Designing a minibinder for the LexA repressor

An arginine sits in a long loop of our target, the repressor LexA from Flavobacteriaceae, offering a binder three things at once: a backbone to hydrogen-bond with, a long side chain to lean on and a positive charge. The starting design, an 81-residue minibinder, uses all three. It lays its first strand along that loop, while its helix covers a largely hydrophobic patch nearby.

Target sequence: MNRIKEVLEDKGIKQTWLAEKLNKSYNMVNAYVQNRRQPSLELLFEIAHILNVEARDLLDVNDAVFRPKNPDSDTVNIPLIGAVACGLPTFAEEHIEAQIPIATQLVKNPSDYFLLRATGDSMNTKGIDSGDLLLIKRQQTAETGDLVLALIDDEATVKEFRHNGSTIVLKPHSTNTKHQPIILTTDFKIQGVVAEVIKM

Starting binder sequence: DDDGDQRRLQFTTDDNLVILIDYYRDGDNLVIYLFIYYTDDDDPDDEDNRVLVGSAKYIIPADSFLDFVYDVLLYVYKQSQ

Every structure here, and every gain, loss or tie in binding, is computed rather than measured. Each variant is made from the running best, which is initially the starting design.

Variant 1. Tyr77Asn changes a residue in the binder's helix that rests against the target's Leu41, Glu42 and Phe45. If this variant were built, would it beat the running best? Result: probably not; it is predicted to fall short, so Tyr77 stays. The variant cannot be placed reliably on the target, leaving its contacts unknown. A short, polar asparagine presumably cannot cover the surface that the aromatic ring does.

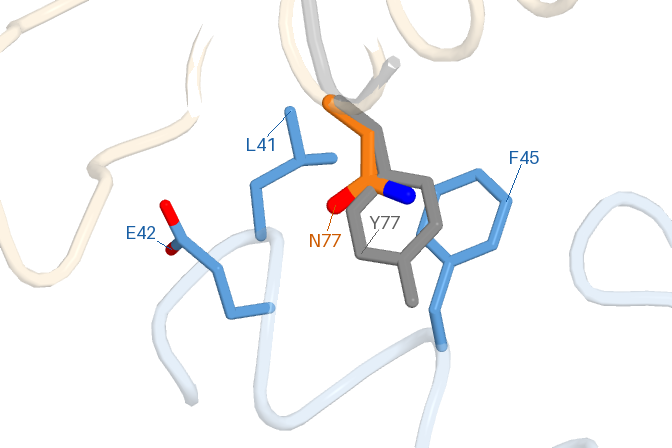
Tyr77Asn laid onto the earlier pose, with the old side chain in gray, the new one in orange and the target's Leu41, Glu42 and Phe45 in blue. Throughout, dashed lines are the polar contacts of just the one model drawn; the text counts only contacts that most of the models share.

Variant 2. Arg8Lys alters the binder's first strand, where Arg8 makes a backbone hydrogen bond with the target's Val65 and lies against Arg67, the loop arginine, despite their like charges. Would a colleague be right to expect poorer binding? Result: no, predicted binding is comparable, and the mutation is set aside. The binder shifts, Lys8 finds no lasting contact, and the binder's Gln6 leaves the target's Lys69. Lysine keeps the positive charge, which may be why the outcome changes so little.

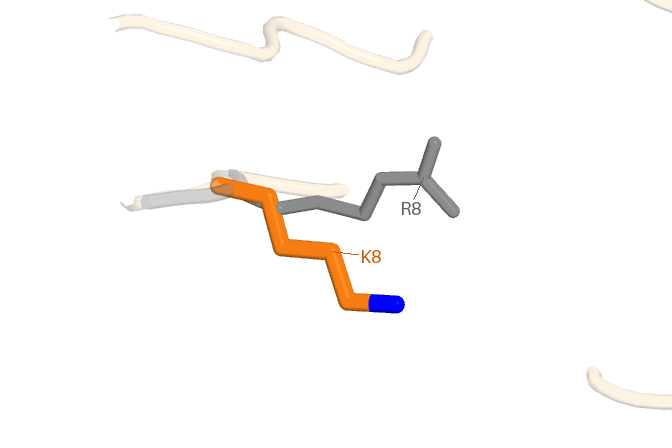
Arg8Lys, with the old binder laid onto the new pose and no target residue near enough to draw.

Variant 3. Tyr70Gln replaces a ring on the binder's helix that touches the target's Phe45, Ala55, Arg56 and Leu59. Is binding impaired? Result: yes, it is predicted to weaken, and Tyr70 is retained. In a shifted pose, glutamine lies against Arg56 and hydrogen-bonds to its backbone and to the target's Glu54, while neighboring helix contacts rearrange. The new polar bonds apparently do not repay the lost hydrophobic packing.

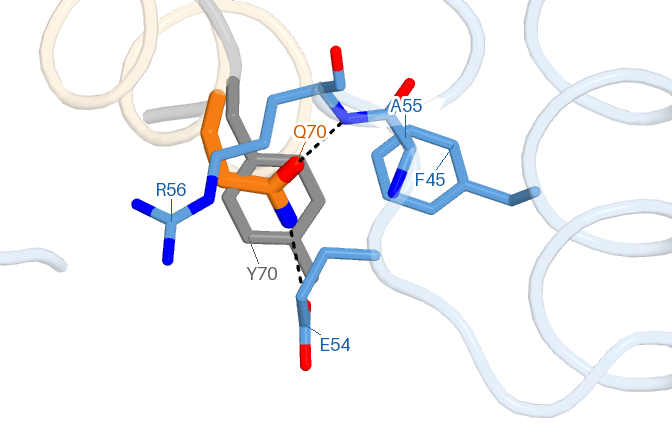
Tyr70Gln near the target's Phe45, Glu54, Ala55 and Arg56, with the old binder laid onto the new pose.

Variant 4. Phe11Gln swaps out a residue of the binder's first strand that sits against the target's Leu59. Would I regret ordering it? Result: probably; modelled binding gets far worse, so Phe11 remains. No trustworthy pose emerges. The phenylalanine plausibly seals the hydrophobic interface beside Leu59 and may also support the binder's fold, both poor jobs for a polar amide.

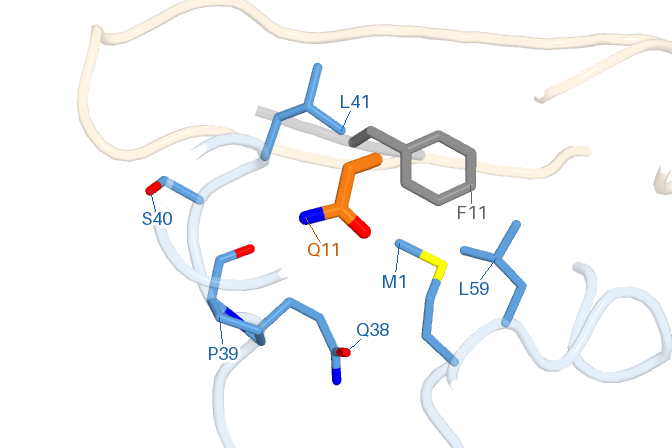
Phe11Gln laid onto the earlier pose, among target residues including Pro39, Ser40, Leu41 and Leu59.

Variant 5. Lys57Arg falls in the binder's fourth strand, where the lysine has no consistent contact with the target. Would this variant outdo the running best? Result: most likely, yes; it is predicted to bind better and becomes the running best. The pose moves, but Arg57 has no steady partner in this model either, so the contacts do not explain the gain.

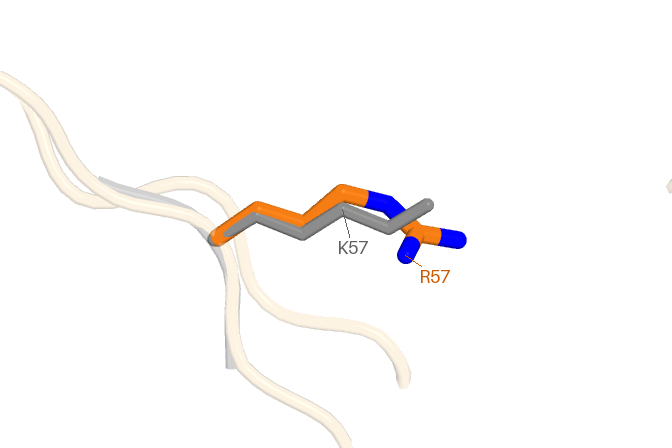
Lys57Arg, with the old binder laid onto the new pose and no target residue within drawing range.

Variant 6. Phe65Leu changes a residue in the binder's helix that leans on the target's Val61. Is it true that this variant binds more poorly? Result: no, it is computed to bind more strongly, and Leu65 is carried forward with Arg57. Leucine still meets Val61, in an adjusted pose. Perhaps the smaller hydrophobic side chain lets the helix settle more comfortably, though it gains no new partner.

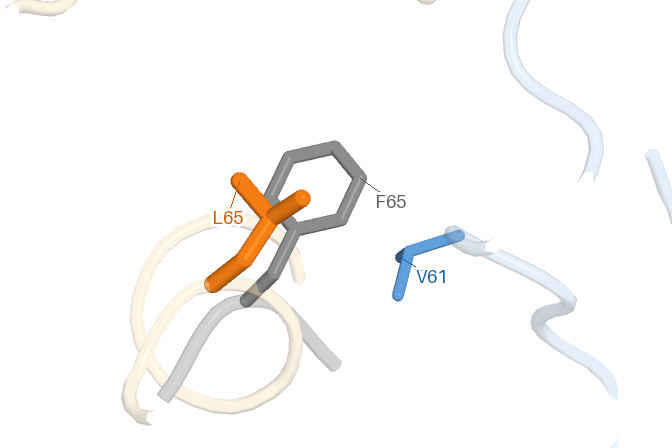
Phe65Leu beside the target's Val61.

Variant 7. Leu66Trp enlarges the next residue of the binder's helix, which nestles against the target's Leu59 and Val61. Does binding suffer? Result: yes, the predicted loss is large, and Leu66 stays. There is no dependable pose to inspect. Tryptophan is hydrophobic too, so the likely problem is shape, with its rigid double ring too bulky for a space that suits leucine.

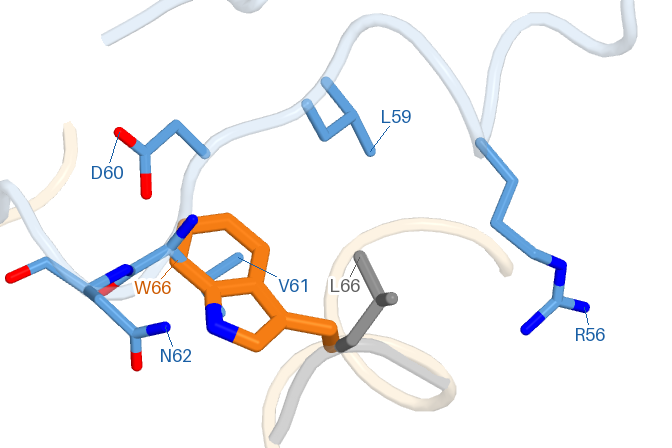
Leu66Trp laid onto the earlier pose, near the target's Arg56, Leu59, Asp60, Val61 and Asn62.

Variant 8. Arg8Gln takes the charge off the binder residue that pairs with the target's Val65 backbone and lies alongside Arg67. Is this an order I would regret? Result: not really; expected binding is about the same, and the running best stands. Glutamine preserves both contacts and adds a hydrogen bond to Arg67. Relieving the charge repulsion seems insufficient by itself, and the new bond may be worth little in competition with water.

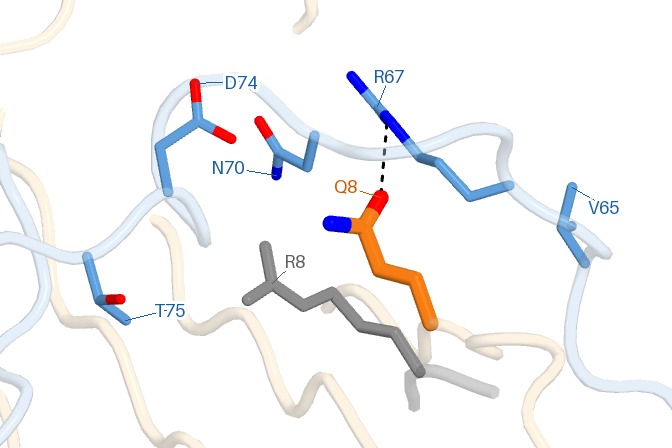
Arg8Gln with the target's Val65, Arg67, Asn70, Asp74 and Thr75.

Variant 9. Asp48Glu lengthens an acidic residue in a binder loop that has no stable contact with the target. If built, would it bind better than the running best? Result: probably not; the two are predicted to be even, and Asp48 is kept. Although the pose shifts, glutamate finds no regular partner either. A tie seems reasonable for a swap that keeps the charge and adds no contact.

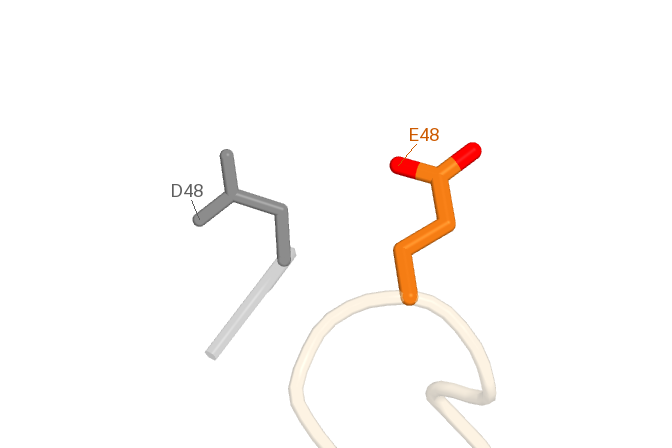
Asp48Glu, with the old binder laid onto the new pose and no target residue close enough to show.

Variant 10. Arg8Tyr puts a ring where the binder's arginine bonds to the target's Val65 backbone and rests on Arg67. Is a colleague who expects weaker binding correct? Result: no, modelled binding is stronger, and Tyr8 joins the running best. Tyrosine keeps the backbone bond and packs against both Val65 and Arg67. As the pose shifts, the binder's Phe11 regains a lapsed contact with Leu59, and its Tyr33 and Phe35 reach the target's Ser73 and Asn70, respectively. Since lysine and glutamine only tie with arginine, the benefit probably comes from the ring, a good partner for both valine and a positively charged side chain.

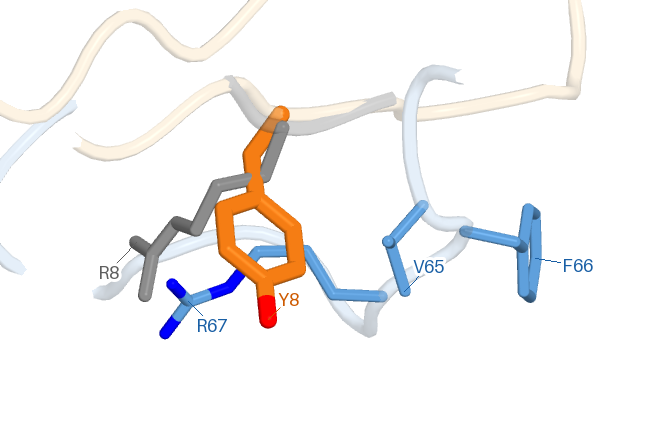
Arg8Tyr by the target's Val65, Phe66 and Arg67, with the old binder laid onto the new pose.

Variant 11. Asp5Lys reverses a charge in the binder's opening loop, where aspartate only grazes the target's Phe66. Does that impair binding? Result: no, predicted binding is preserved, though the mutation is not adopted. Lysine makes fuller contact with Phe66, presumably through its hydrocarbon stem, but contact at this edge of the interface seems to count for little.

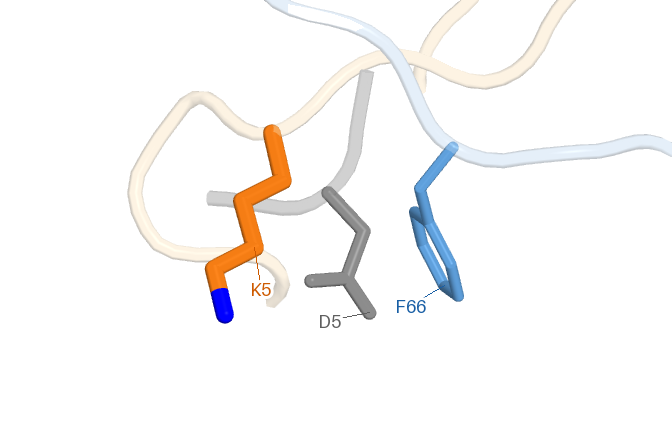
Asp5Lys next to the target's Phe66.

Variant 12. Arg7Glu reverses a charge in the binder's first strand, at a residue resting on the target's Ala64. Would I be sorry to have ordered it? Result: probably; computed binding is far worse, and Arg7 stays. Glutamate hardly reaches Ala64, and the binder moves. Its Gln6 and Tyr8 lose their backbone hydrogen bonds to the target's Arg67 and Val65, and its Tyr33 leaves Ser73. That unzipping likely accounts for the drop, although the contacts do not show why glutamate causes it.

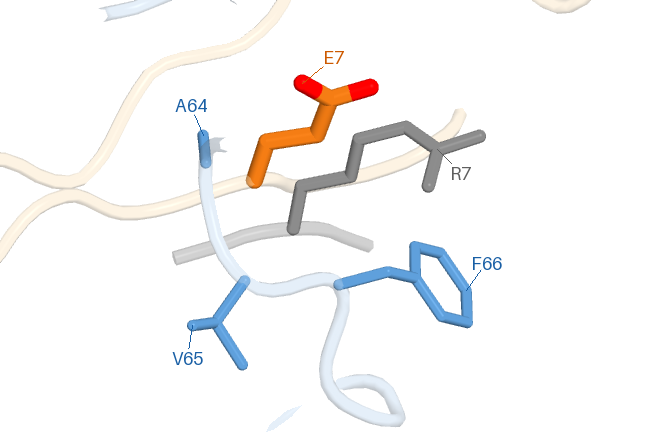
Arg7Glu alongside the target's Ala64, Val65 and Phe66.

Variant 13. Tyr70Trp widens the ring on the binder's helix that now touches the target's Ala55, Arg56 and Leu59. Would this variant beat the running best? Result: probably not; they are predicted to be level, so tyrosine remains. Tryptophan holds Ala55 and Arg56 and reaches the target's Phe45, but both it and the binder's Phe11 are now off Leu59. This looks like an even trade of hydrophobic contacts.

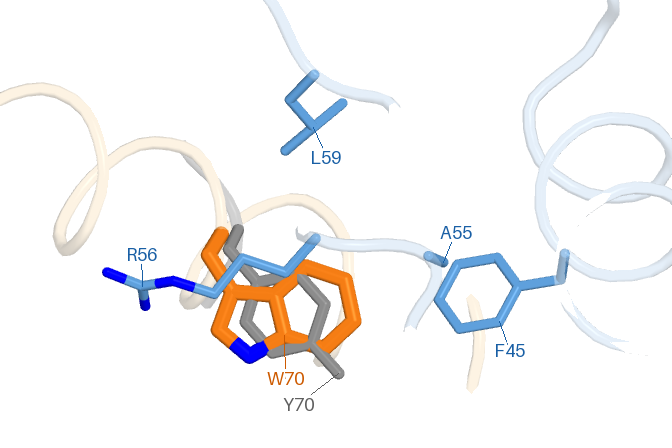
Tyr70Trp among the target's Phe45, Ala55, Arg56 and Leu59.

Variant 14. Asp5Leu makes the binder loop residue that brushes the target's Phe66 hydrophobic. Is a colleague right to suspect poorer binding? Result: no, modelled binding is comparable, and Asp5 is retained. Leucine settles against Phe66, as lysine does. With acidic, basic and hydrophobic side chains faring alike, this position appears to contribute little.

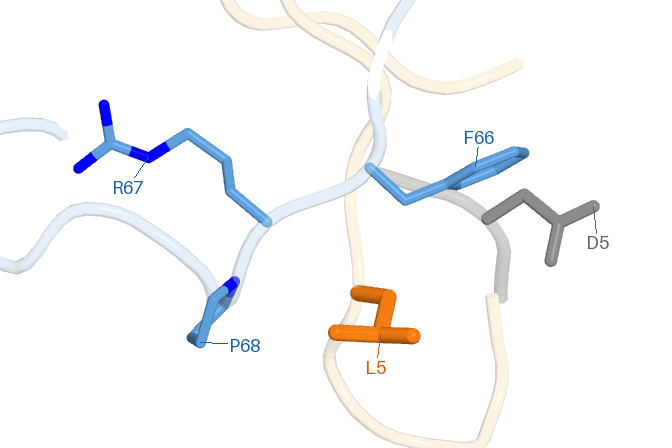
Asp5Leu near the target's Phe66, Arg67 and Pro68, with the old binder laid onto the new pose.

Variant 15. Tyr70Gln returns in the current binder, whose tyrosine lies on the target's Ala55, Arg56 and Leu59. Is binding impaired in this setting? Result: yes, and this time the predicted loss is large, so Tyr70 stays. Glutamine again rests on Arg56 and bonds to its backbone and to Glu54. The binder's Leu73 trades Leu59 for Phe45, while its Leu9 and Val69 lose the target's Ala64 and Val61, respectively. Given that tryptophan is tolerated, a large ring here probably helps seat the surrounding hydrophobic residues.

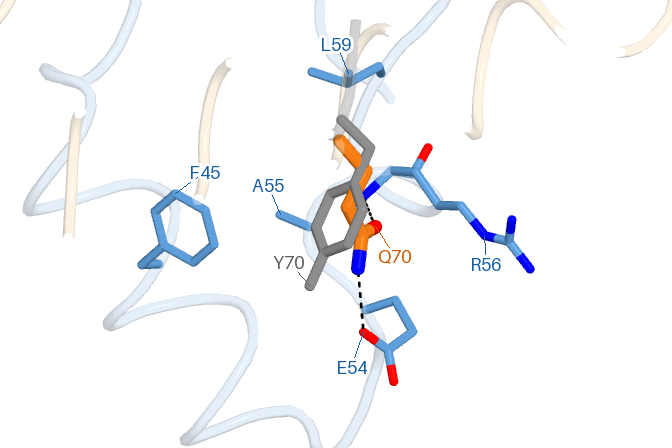
Tyr70Gln with the target's Phe45, Glu54, Ala55, Arg56 and Leu59.

Variant 16. Asp22Arg changes a residue in the binder's second strand that just skims the target's Arg67 and Asn70. Would I regret this order? Result: probably; binding is expected to worsen, and Asp22 is kept. Arginine reaches the target's Pro101 in a shifted pose, but the binder's Tyr33 loses Ser73 and its Phe35 loses Asn70 and Asp72. A longer, positive side chain near Arg67 may push this face of the sheet away from the target.

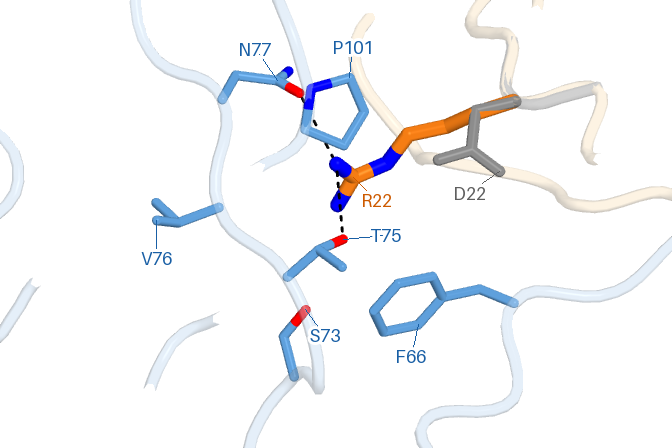
Asp22Arg near target residues including Ser73, Asn77 and Pro101, with the old binder laid onto the new pose.

The best design overall is variant 10, which carries Arg8Tyr + Lys57Arg + Phe65Leu. It is predicted to bind far better than the start, with a confidently modelled interface. In this model the binder's Arg57 hydrogen-bonds to the backbone of the target's Lys108, a contact not seen when that mutation first appears.

Final binder sequence: DDDGDQRYLQFTTDDNLVILIDYYRDGDNLVIYLFIYYTDDDDPDDEDNRVLVGSARYIIPADSLLDFVYDVLLYVYKQSQ

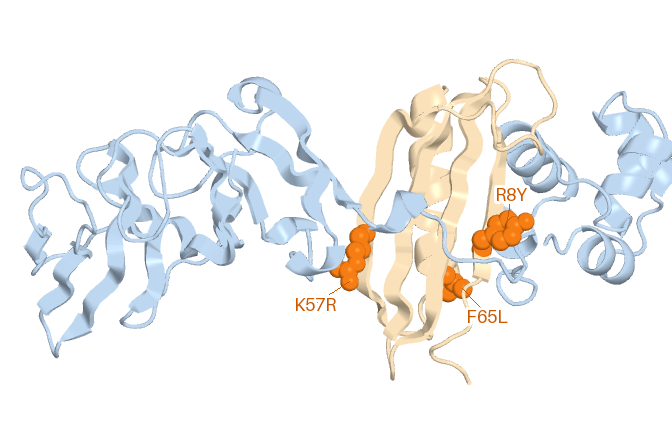
The whole final complex, with the target in pale blue, the binder in pale orange and the side chains that differ from the start as orange spheres.

So what does this target want? Over its Leu41, Phe45, Leu59 and Val61, the predictions favor a fitted hydrophobic surface: aromatic rings at binder positions 11, 70 and 77, and leucines at 65 and 66. Along the target's loop, they favor backbone pairing with Val65 and Arg67, with arginine kept at binder position 7 and tyrosine at 8. Arginine is also preferred to lysine at 57, while positions 5 and 48 tolerate the mutations tried.

The predictions argue against trading the rings at binder positions 11, 70 or 77 for polar amides, even where hydrogen bonds form in return. They also disfavor crowding position 66 with tryptophan and reversing the charge at 7 or 22.